A minibinder for the leucine-responsive regulatory protein

The target was the leucine-responsive regulatory protein from Pseudomonadota: MTDYKLDNIDWKILDILHSDASTSNLELSEKVFLSPSPCSRRVKNLENLGYISRRVTLIDPRKAGLPVTVFVQVTMHHQVKKDLDHFAQRVLEWPQVMECYLMTGDFDYLIRVVTPDLFAYQEFLDQLTQVSGVDHVKSSFSLKPICYKTELPLGHLL

The starting binder was: SELQEVFELVLELFNKLKNYAKENGVPFYKFKDPEIYELGKEITYALSDEDPEKAKKLYKELKKAYERFLKRKQ

Folding the sequences together gives this model.
Amino acid sequence: MTDYKLDNIDWKILDILHSDASTSNLELSEKVFLSPSPCSRRVKNLENLGYISRRVTLIDPRKAGLPVTVFVQVTMHHQVKKDLDHFAQRVLEWPQVMECYLMTGDFDYLIRVVTPDLFAYQEFLDQLTQVSGVDHVKSSFSLKPICYKTELPLGHLL
Amino acid sequence: SELQEVFELVLELFNKLKNYAKENGVPFYKFKDPEIYELGKEITYALSDEDPEKAKKLYKELKKAYERFLKRKQ
């Protein structure tokens, strides 16, 4: 049985890798004061335990022709499980939906939508408003991103 | 805000374009009138520049382009 409790070296490895995943095993091992073999074993264990879920490359959406970002507030007629489950399943089918959250407060879902133009956004909006159970939708255009971070604030663990 | 109002007006106009295409049996991909499409792009940039006067001016041009588009389809 593996011990699920991470030590300080494990957290330091995660901190280094989620800031720069291109860090070589040799460089990583040097930074955490391990030889390459035990360092590689710790990384593999972090992957097997699910602390490292994915490795991705981030693309600048403006250079990819996706300058339109809209935050969408969705209100459902009723908070019935059937309608909530259906909505969640439909959302997973839309590649233009980057994030979707079930919210507390005055509306039910907050969605971040990315499209190449406002015409494509209106097309998406039409599909969204036709989902069973949707009462109304408020679209707010994102004027500019101030920040977008994938790095977690791990200072309390280090 | 004035920027949010322009954004909403553009969405409303594009909804009218989509409804027009549906009523006339025109495939959606043929509905990208070059003038309308280009003005939509310019408005996106004006919104991102936080320039409400430019955004309003461009919306007026978009509305005129929409009216010209409708006349060509009669």

All structures and outcomes here came from computational prediction, and none has been tested by experiment.

The first mutant changed the binder's Phe7 to Tyr in helix 1 and Thr44 to Leu in helix 2, and it was predicted to bind far worse. Phe7 had lain against the target's Val70, Leu118, Tyr121 and Ser139 through Phe141, while Thr44 had touched Phe141. The mutant could not be placed reliably. A hydroxyl may be costly in such greasy surroundings, but either change could have been responsible.

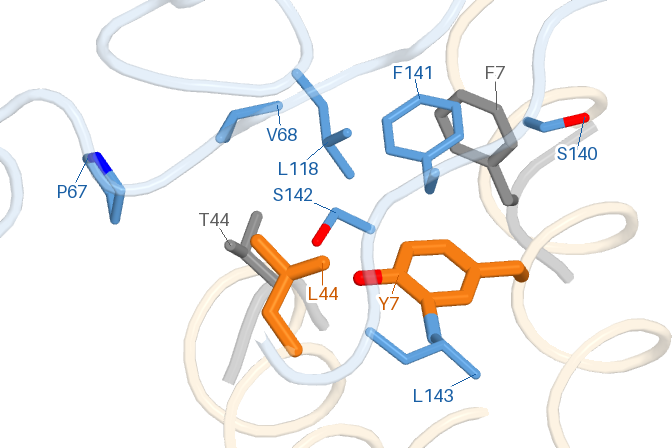
Phe7 to Tyr and Thr44 to Leu near the target's Leu118 and Phe141, with old side chains gray, new ones orange and target residues blue. Only one of the repeated predictions is pictured each time, with dashes for its possible hydrogen bonds; the text counts only contacts that most of the models share.

Changing Phe28 to Tyr, in the binder's connecting loop, left computed binding about level. Both rings rested on the target's Phe119 and Glu123, so this site apparently had room for a hydroxyl but little use for it. Phe28 stayed.

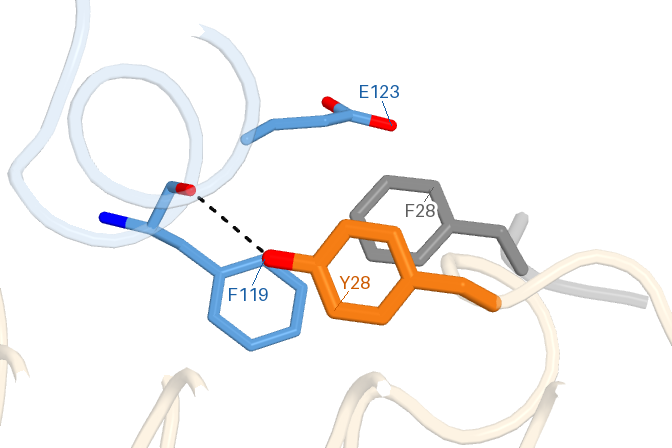
Phe28 to Tyr beside the target's Phe119 and Glu123.

Thr44 to Ile, in helix 2, was predicted to strengthen binding. Threonine had reached only the target's Phe141, whereas isoleucine also met Pro67, Val68 and Leu118. It keeps threonine's branched shape while replacing the hydroxyl with hydrocarbon, which probably suited this nonpolar patch. Elsewhere, the binder's Phe28 gained the target's Gln122, while Phe7 let go of Leu118 and Tyr121, and Val10 of Leu118. This mutant became the parent sequence.

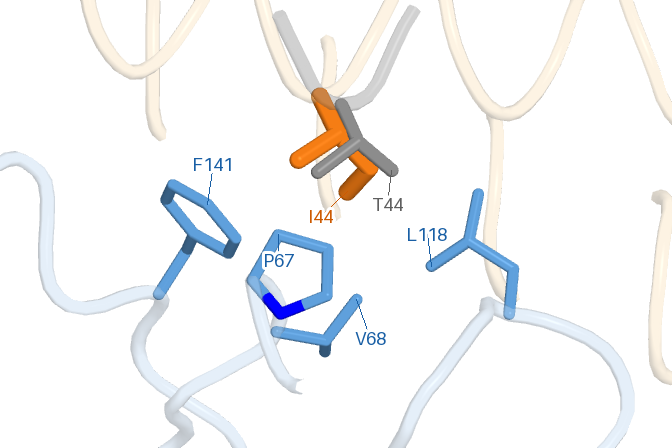
Thr44 to Ile among the target's Pro67, Val68, Leu118 and Phe141.

With Phe14 to Asp, in helix 1, computed binding fell sharply. The ring had nestled against the target's Leu118, Phe119 and Gln122, and without it no dependable arrangement emerged. A short, charged side chain was presumably a poor way to cover that largely hydrophobic surface.

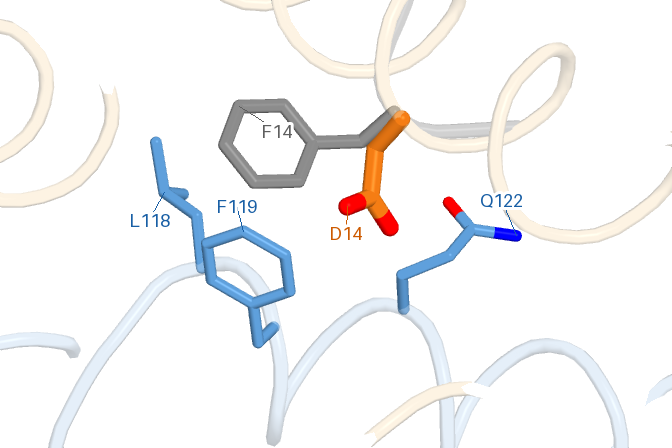
Phe14 to Asp, laid onto the earlier design's pose, with the target's Leu118, Phe119 and Gln122.

One residue along, Asn15 to Tyr was predicted to impair binding. Asparagine had hydrogen-bonded to the target's Gln122, which tyrosine only grazed. The small amide seemed a better partner for glutamine than a bulky ring.

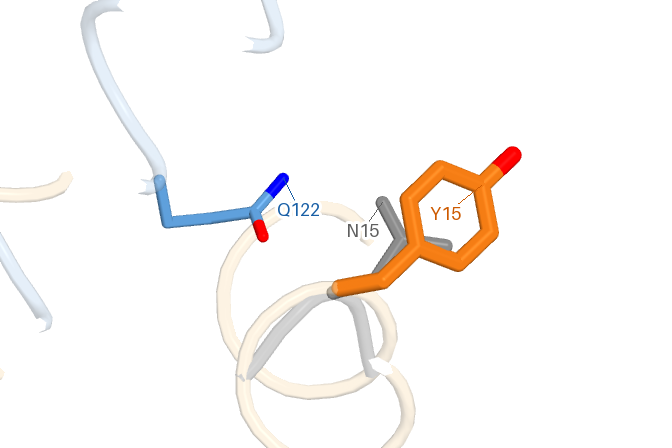
Asn15 to Tyr next to the target's Gln122.

A mutant combining Phe7 to Trp and Phe14 to His, both in helix 1, was predicted to bind much worse. The binder shifted on the target. Trp7 kept Phe141 but traded Val70 and Ser139 for Leu143, and His14 kept Leu118 and Phe119 but lost Gln122. The binder's Gln4 also gave up its hydrogen bond to the backbone of the target's Ser139. Extra bulk at position 7, extra polarity at 14, or both may have displaced the helix.

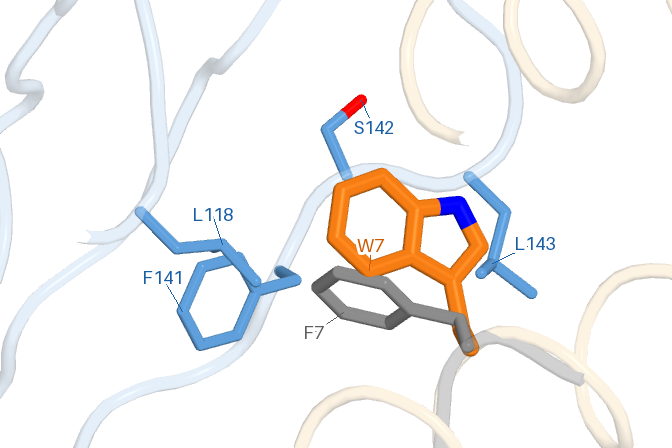
Phe7 to Trp, with the old binder laid onto the new pose, near the target's Leu118, Phe141 and Leu143.

Computed binding went down with Glu50 to Ala, in the loop after helix 2. Glutamate had leaned on the target's Leu143 and formed a salt bridge with Lys144. Alanine, short and uncharged, made no lasting contact, suggesting that reach and negative charge were useful here.

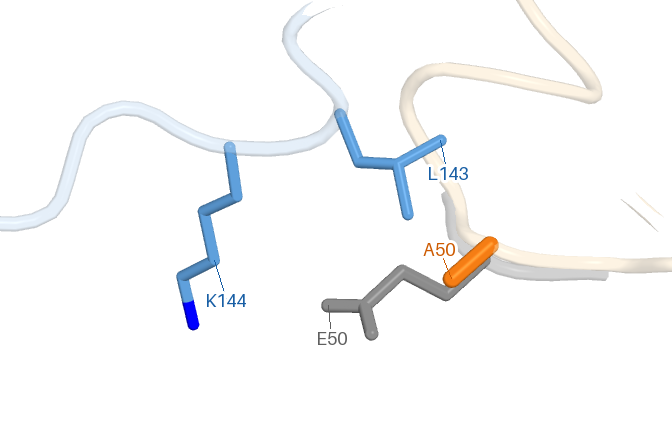
Glu50 to Ala opposite the target's Leu143 and Lys144.

Together, Leu11 to Gln and Asn15 to Lys, in helix 1, were predicted to weaken binding. Position 11 exchanged packing against the target's Tyr121 for a hydrogen bond to Ser139. Lys15, like the tyrosine before it, lost the hydrogen bond to Gln122 and merely brushed that residue. The new bond evidently did not repay the losses, though the cost could not be divided between the changes.

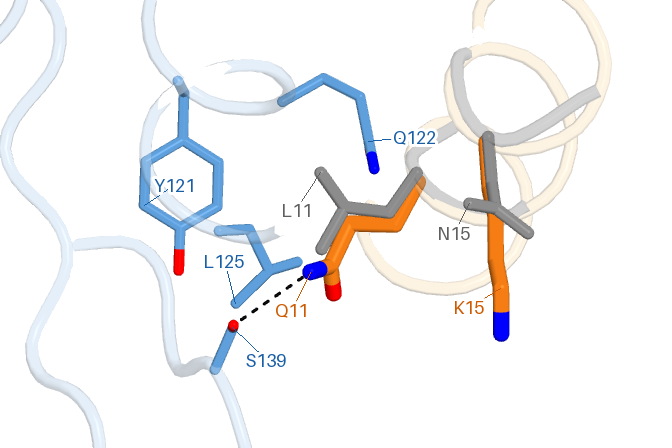
Leu11 to Gln and Asn15 to Lys near the target's Tyr121, Gln122 and Ser139.

Phe31 to Leu in the connecting loop, with Leu47 to Glu in helix 2, was predicted to diminish binding greatly. Phe31 had only skimmed the target's Phe119, while Leu47 had sat against Phe141. No convincing complex was found. Setting a carboxylate against an aromatic face was a plausible cause, although that change was never made alone.

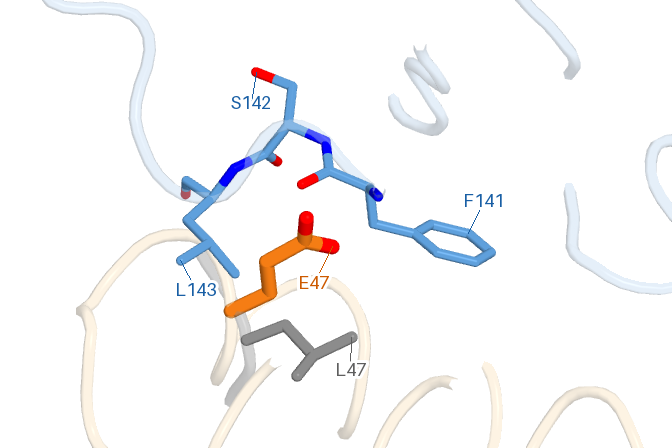
Leu47 to Glu near the target's Phe141, Ser142 and Leu143.

For Phe14 to Leu with Lys18 to Phe, both in helix 1, computed binding dropped steeply. The parent sequence had a ring against the target's Leu118 and Phe119, and a lysine that touched Gln122 and formed a salt bridge with Asp126. The mutant gave up both ring and charge and had no well-defined position. Added hydrophobicity at one site apparently could not stand in for those matched interactions.

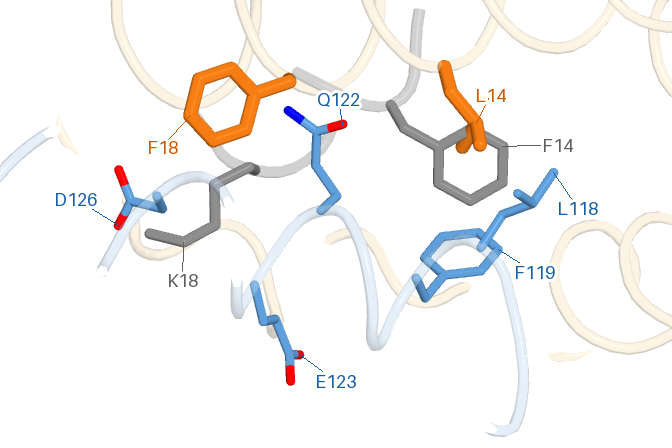
Phe14 to Leu and Lys18 to Phe facing the target's Leu118, Phe119, Gln122 and Asp126.

Gly40 to Met, in helix 2, was predicted to weaken binding severely. Glycine had scarcely reached the target's Leu118. Methionine met Phe119, but the whole binder moved: its Leu3 left the target's Leu143, Phe7 left Val70, and Gln4 lost its bond to Ser139, while new contacts formed elsewhere. Having no side chain had probably allowed the helix to sit close.

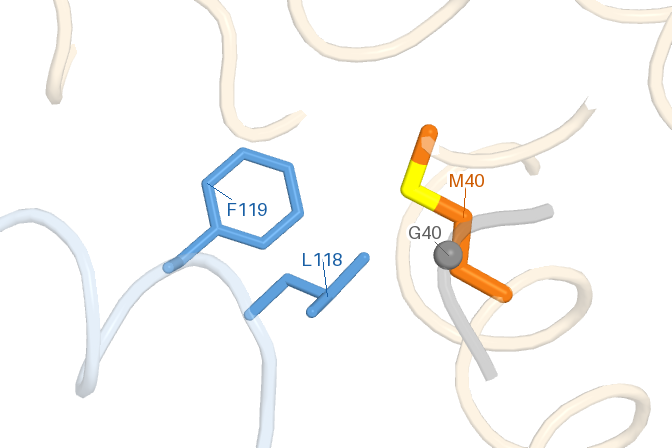
Gly40 to Met beside the target's Leu118 and Phe119.

The mutant carrying Phe28 to Pro in the loop and Ile36 to Tyr in helix 2 was predicted to bind far worse. Both original residues had pressed against the target's Phe119, with Phe28 also touching Gln122, and afterwards the binder's placement was uncertain. Proline may have reshaped the loop, or tyrosine may have crowded the site.

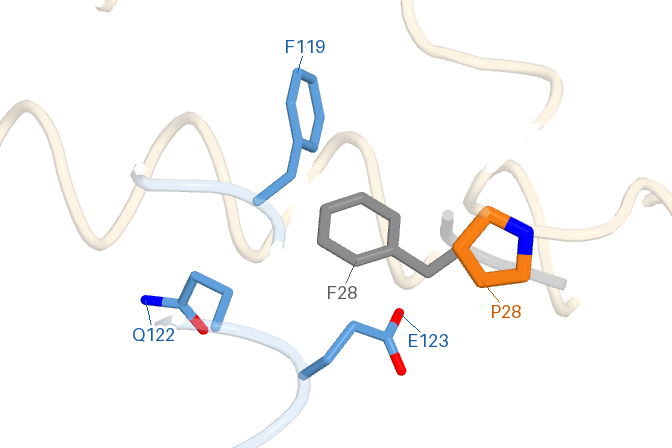
Phe28 to Pro near the target's Phe119, Gln122 and Glu123.

Computed binding went far down with Leu11 to Lys in helix 1 and Glu50 to Leu after helix 2. The original residues had supplied packing on the target's Tyr121 and the salt bridge to Lys144, respectively, and no credible complex remained. This fitted the earlier hints that position 11 preferred hydrocarbon and position 50 an acid, without separating the two.

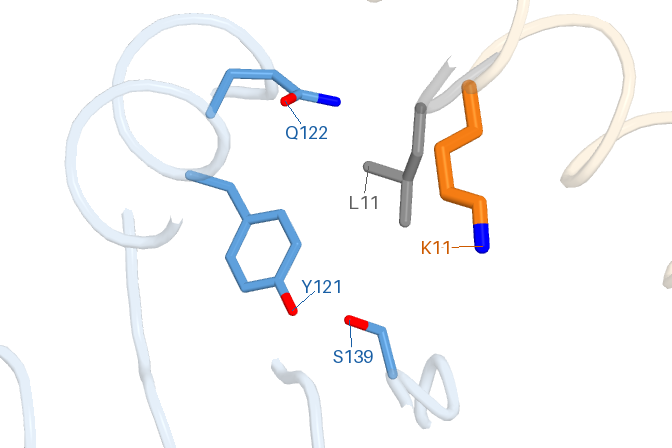
Leu11 to Lys near the target's Tyr121, Gln122 and Ser139.

Phe31 to Met in the loop, with Ser48 to Lys in helix 2, was predicted to improve binding. Met31 remained at the fringe of the target's Phe119. Serine had hardly reached Phe141 and Leu143, but Lys48 lay along Pro67 and Phe141 and hydrogen-bonded to the backbone of Pro67. Lysine's long hydrocarbon stem and polar tip can do both jobs, making it the likelier contributor, though it was not tried alone. Both changes entered the parent sequence.

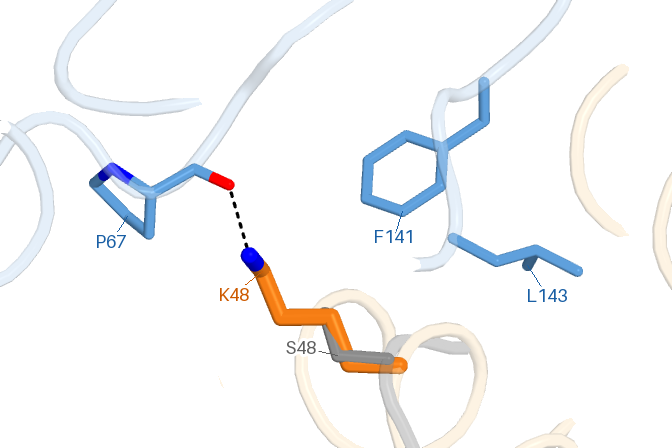
Ser48 to Lys with the target's Pro67, Phe141 and Leu143.

Back in helix 1, Phe14 to Ser was predicted to impair binding heavily. Serine retained the target's Gln122 but lost Leu118 and Phe119, and the binder's Ile44 slipped off Phe141. Since serine is uncharged, this suggested that losing the ring was itself costly.

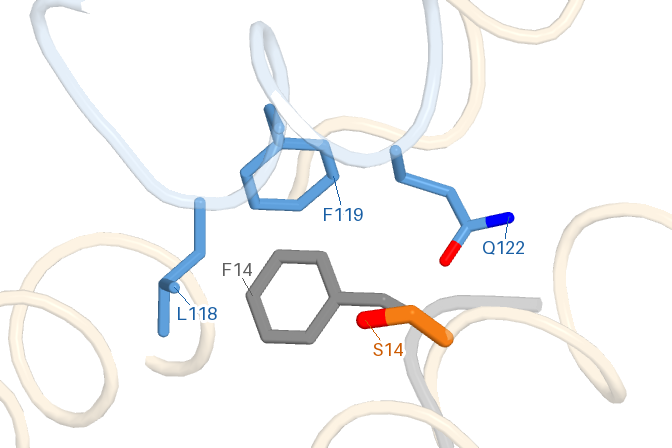
Phe14 to Ser facing the target's Leu118, Phe119 and Gln122.

Lys32 to Arg in the loop, with Tyr37 to Lys in helix 2, made little difference to computed binding. Both positions stayed against the target's Phe119. Arg32 added a salt bridge to Asp117, while position 37 lost contact with that aspartate, and the binder's Leu17 left Phe119. Gains and losses may have cancelled, and neither change was kept.

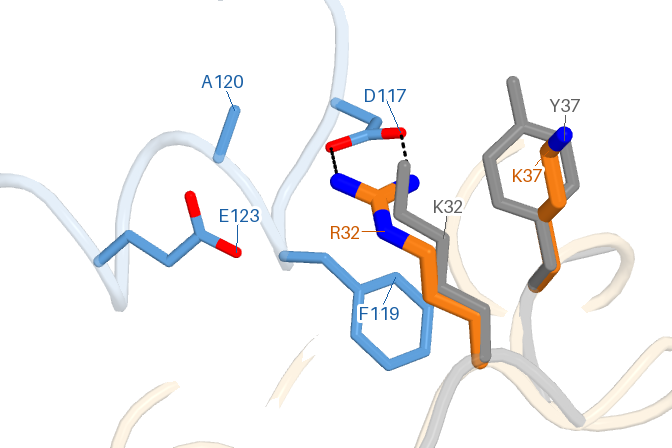
Lys32 to Arg and Tyr37 to Lys near the target's Asp117 and Phe119.

When Phe14 to Tyr in helix 1 accompanied Lys32 to Arg in the loop, the mutant was predicted to bind worse. Tyr14 kept the target's Leu118, Phe119 and Gln122, and Arg32 again bridged to Asp117, so the contacts did not explain the decline. An awkwardly buried hydroxyl was one possibility.

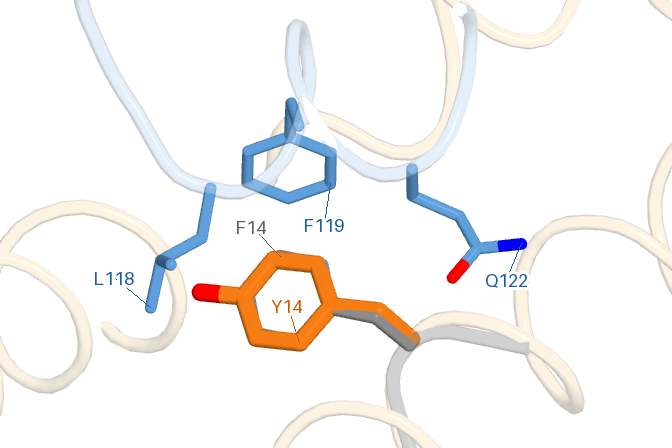
Phe14 to Tyr against the target's Leu118, Phe119 and Gln122.

Phe14 to Lys, in helix 1, brought a large fall in computed binding. The ring's packing against the target's Leu118, Phe119 and Gln122 gave way to no reliable arrangement. This surface appeared to accept a positive charge no better than a negative one.

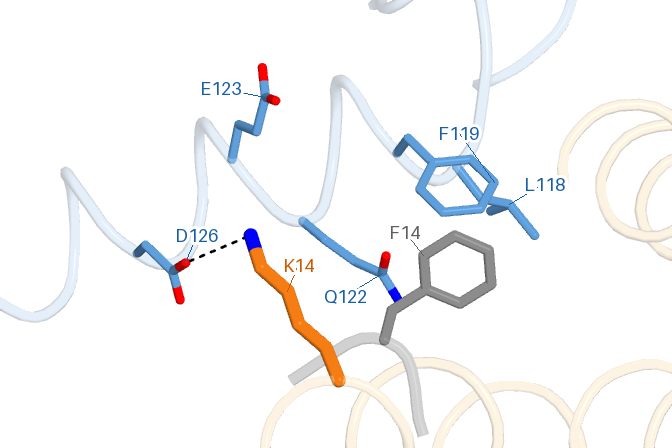
Phe14 to Lys near the target's Leu118, Phe119 and Gln122.

The best design carried Phe31 to Met, Thr44 to Ile and Ser48 to Lys. It was predicted to bind far better than the starting binder, with a confidently modelled interface, and its sequence was: SELQEVFELVLELFNKLKNYAKENGVPFYKMKDPEIYELGKEIIYALKDEDPEKAKKLYKELKKAYERFLKRKQ

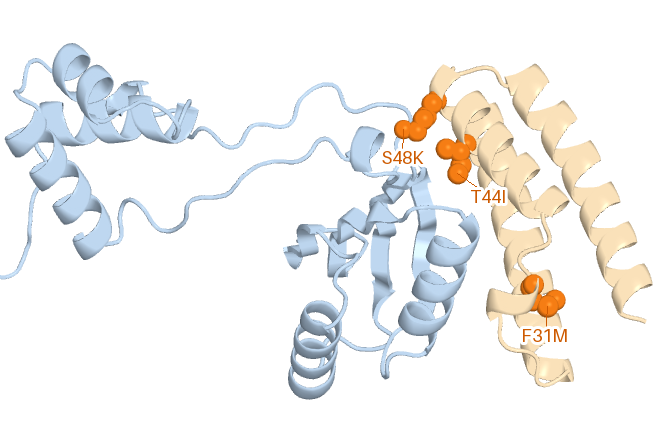
The final complex, with the target pale blue, the binder pale orange and side chains that differ from the start as orange spheres.

Overall, the predictions favored close hydrophobic cover of two neighboring target patches. Over Leu118 and Phe119, they favored phenylalanine at binder position 14, supported by Leu17, Ile36 and an aromatic ring at 28. Around Val68, Val70 and Phe141, the best design used Phe7, Leu47 and a branched, nonpolar Ile44, with Leu11 nearby on Tyr121, although the evidence for positions 7, 11 and 47 came only from paired changes.

At the edges, the predictions favored side chains with specific partners: a small amide at binder position 15 for the target's Gln122, an acid at 50 for Lys144, and probably a long lysine at 48 for the Pro67 backbone. They argued against small or charged residues at position 14, against filling the space at Gly40, and against counting on an extra salt bridge or hydrogen bond to make up for disturbed packing.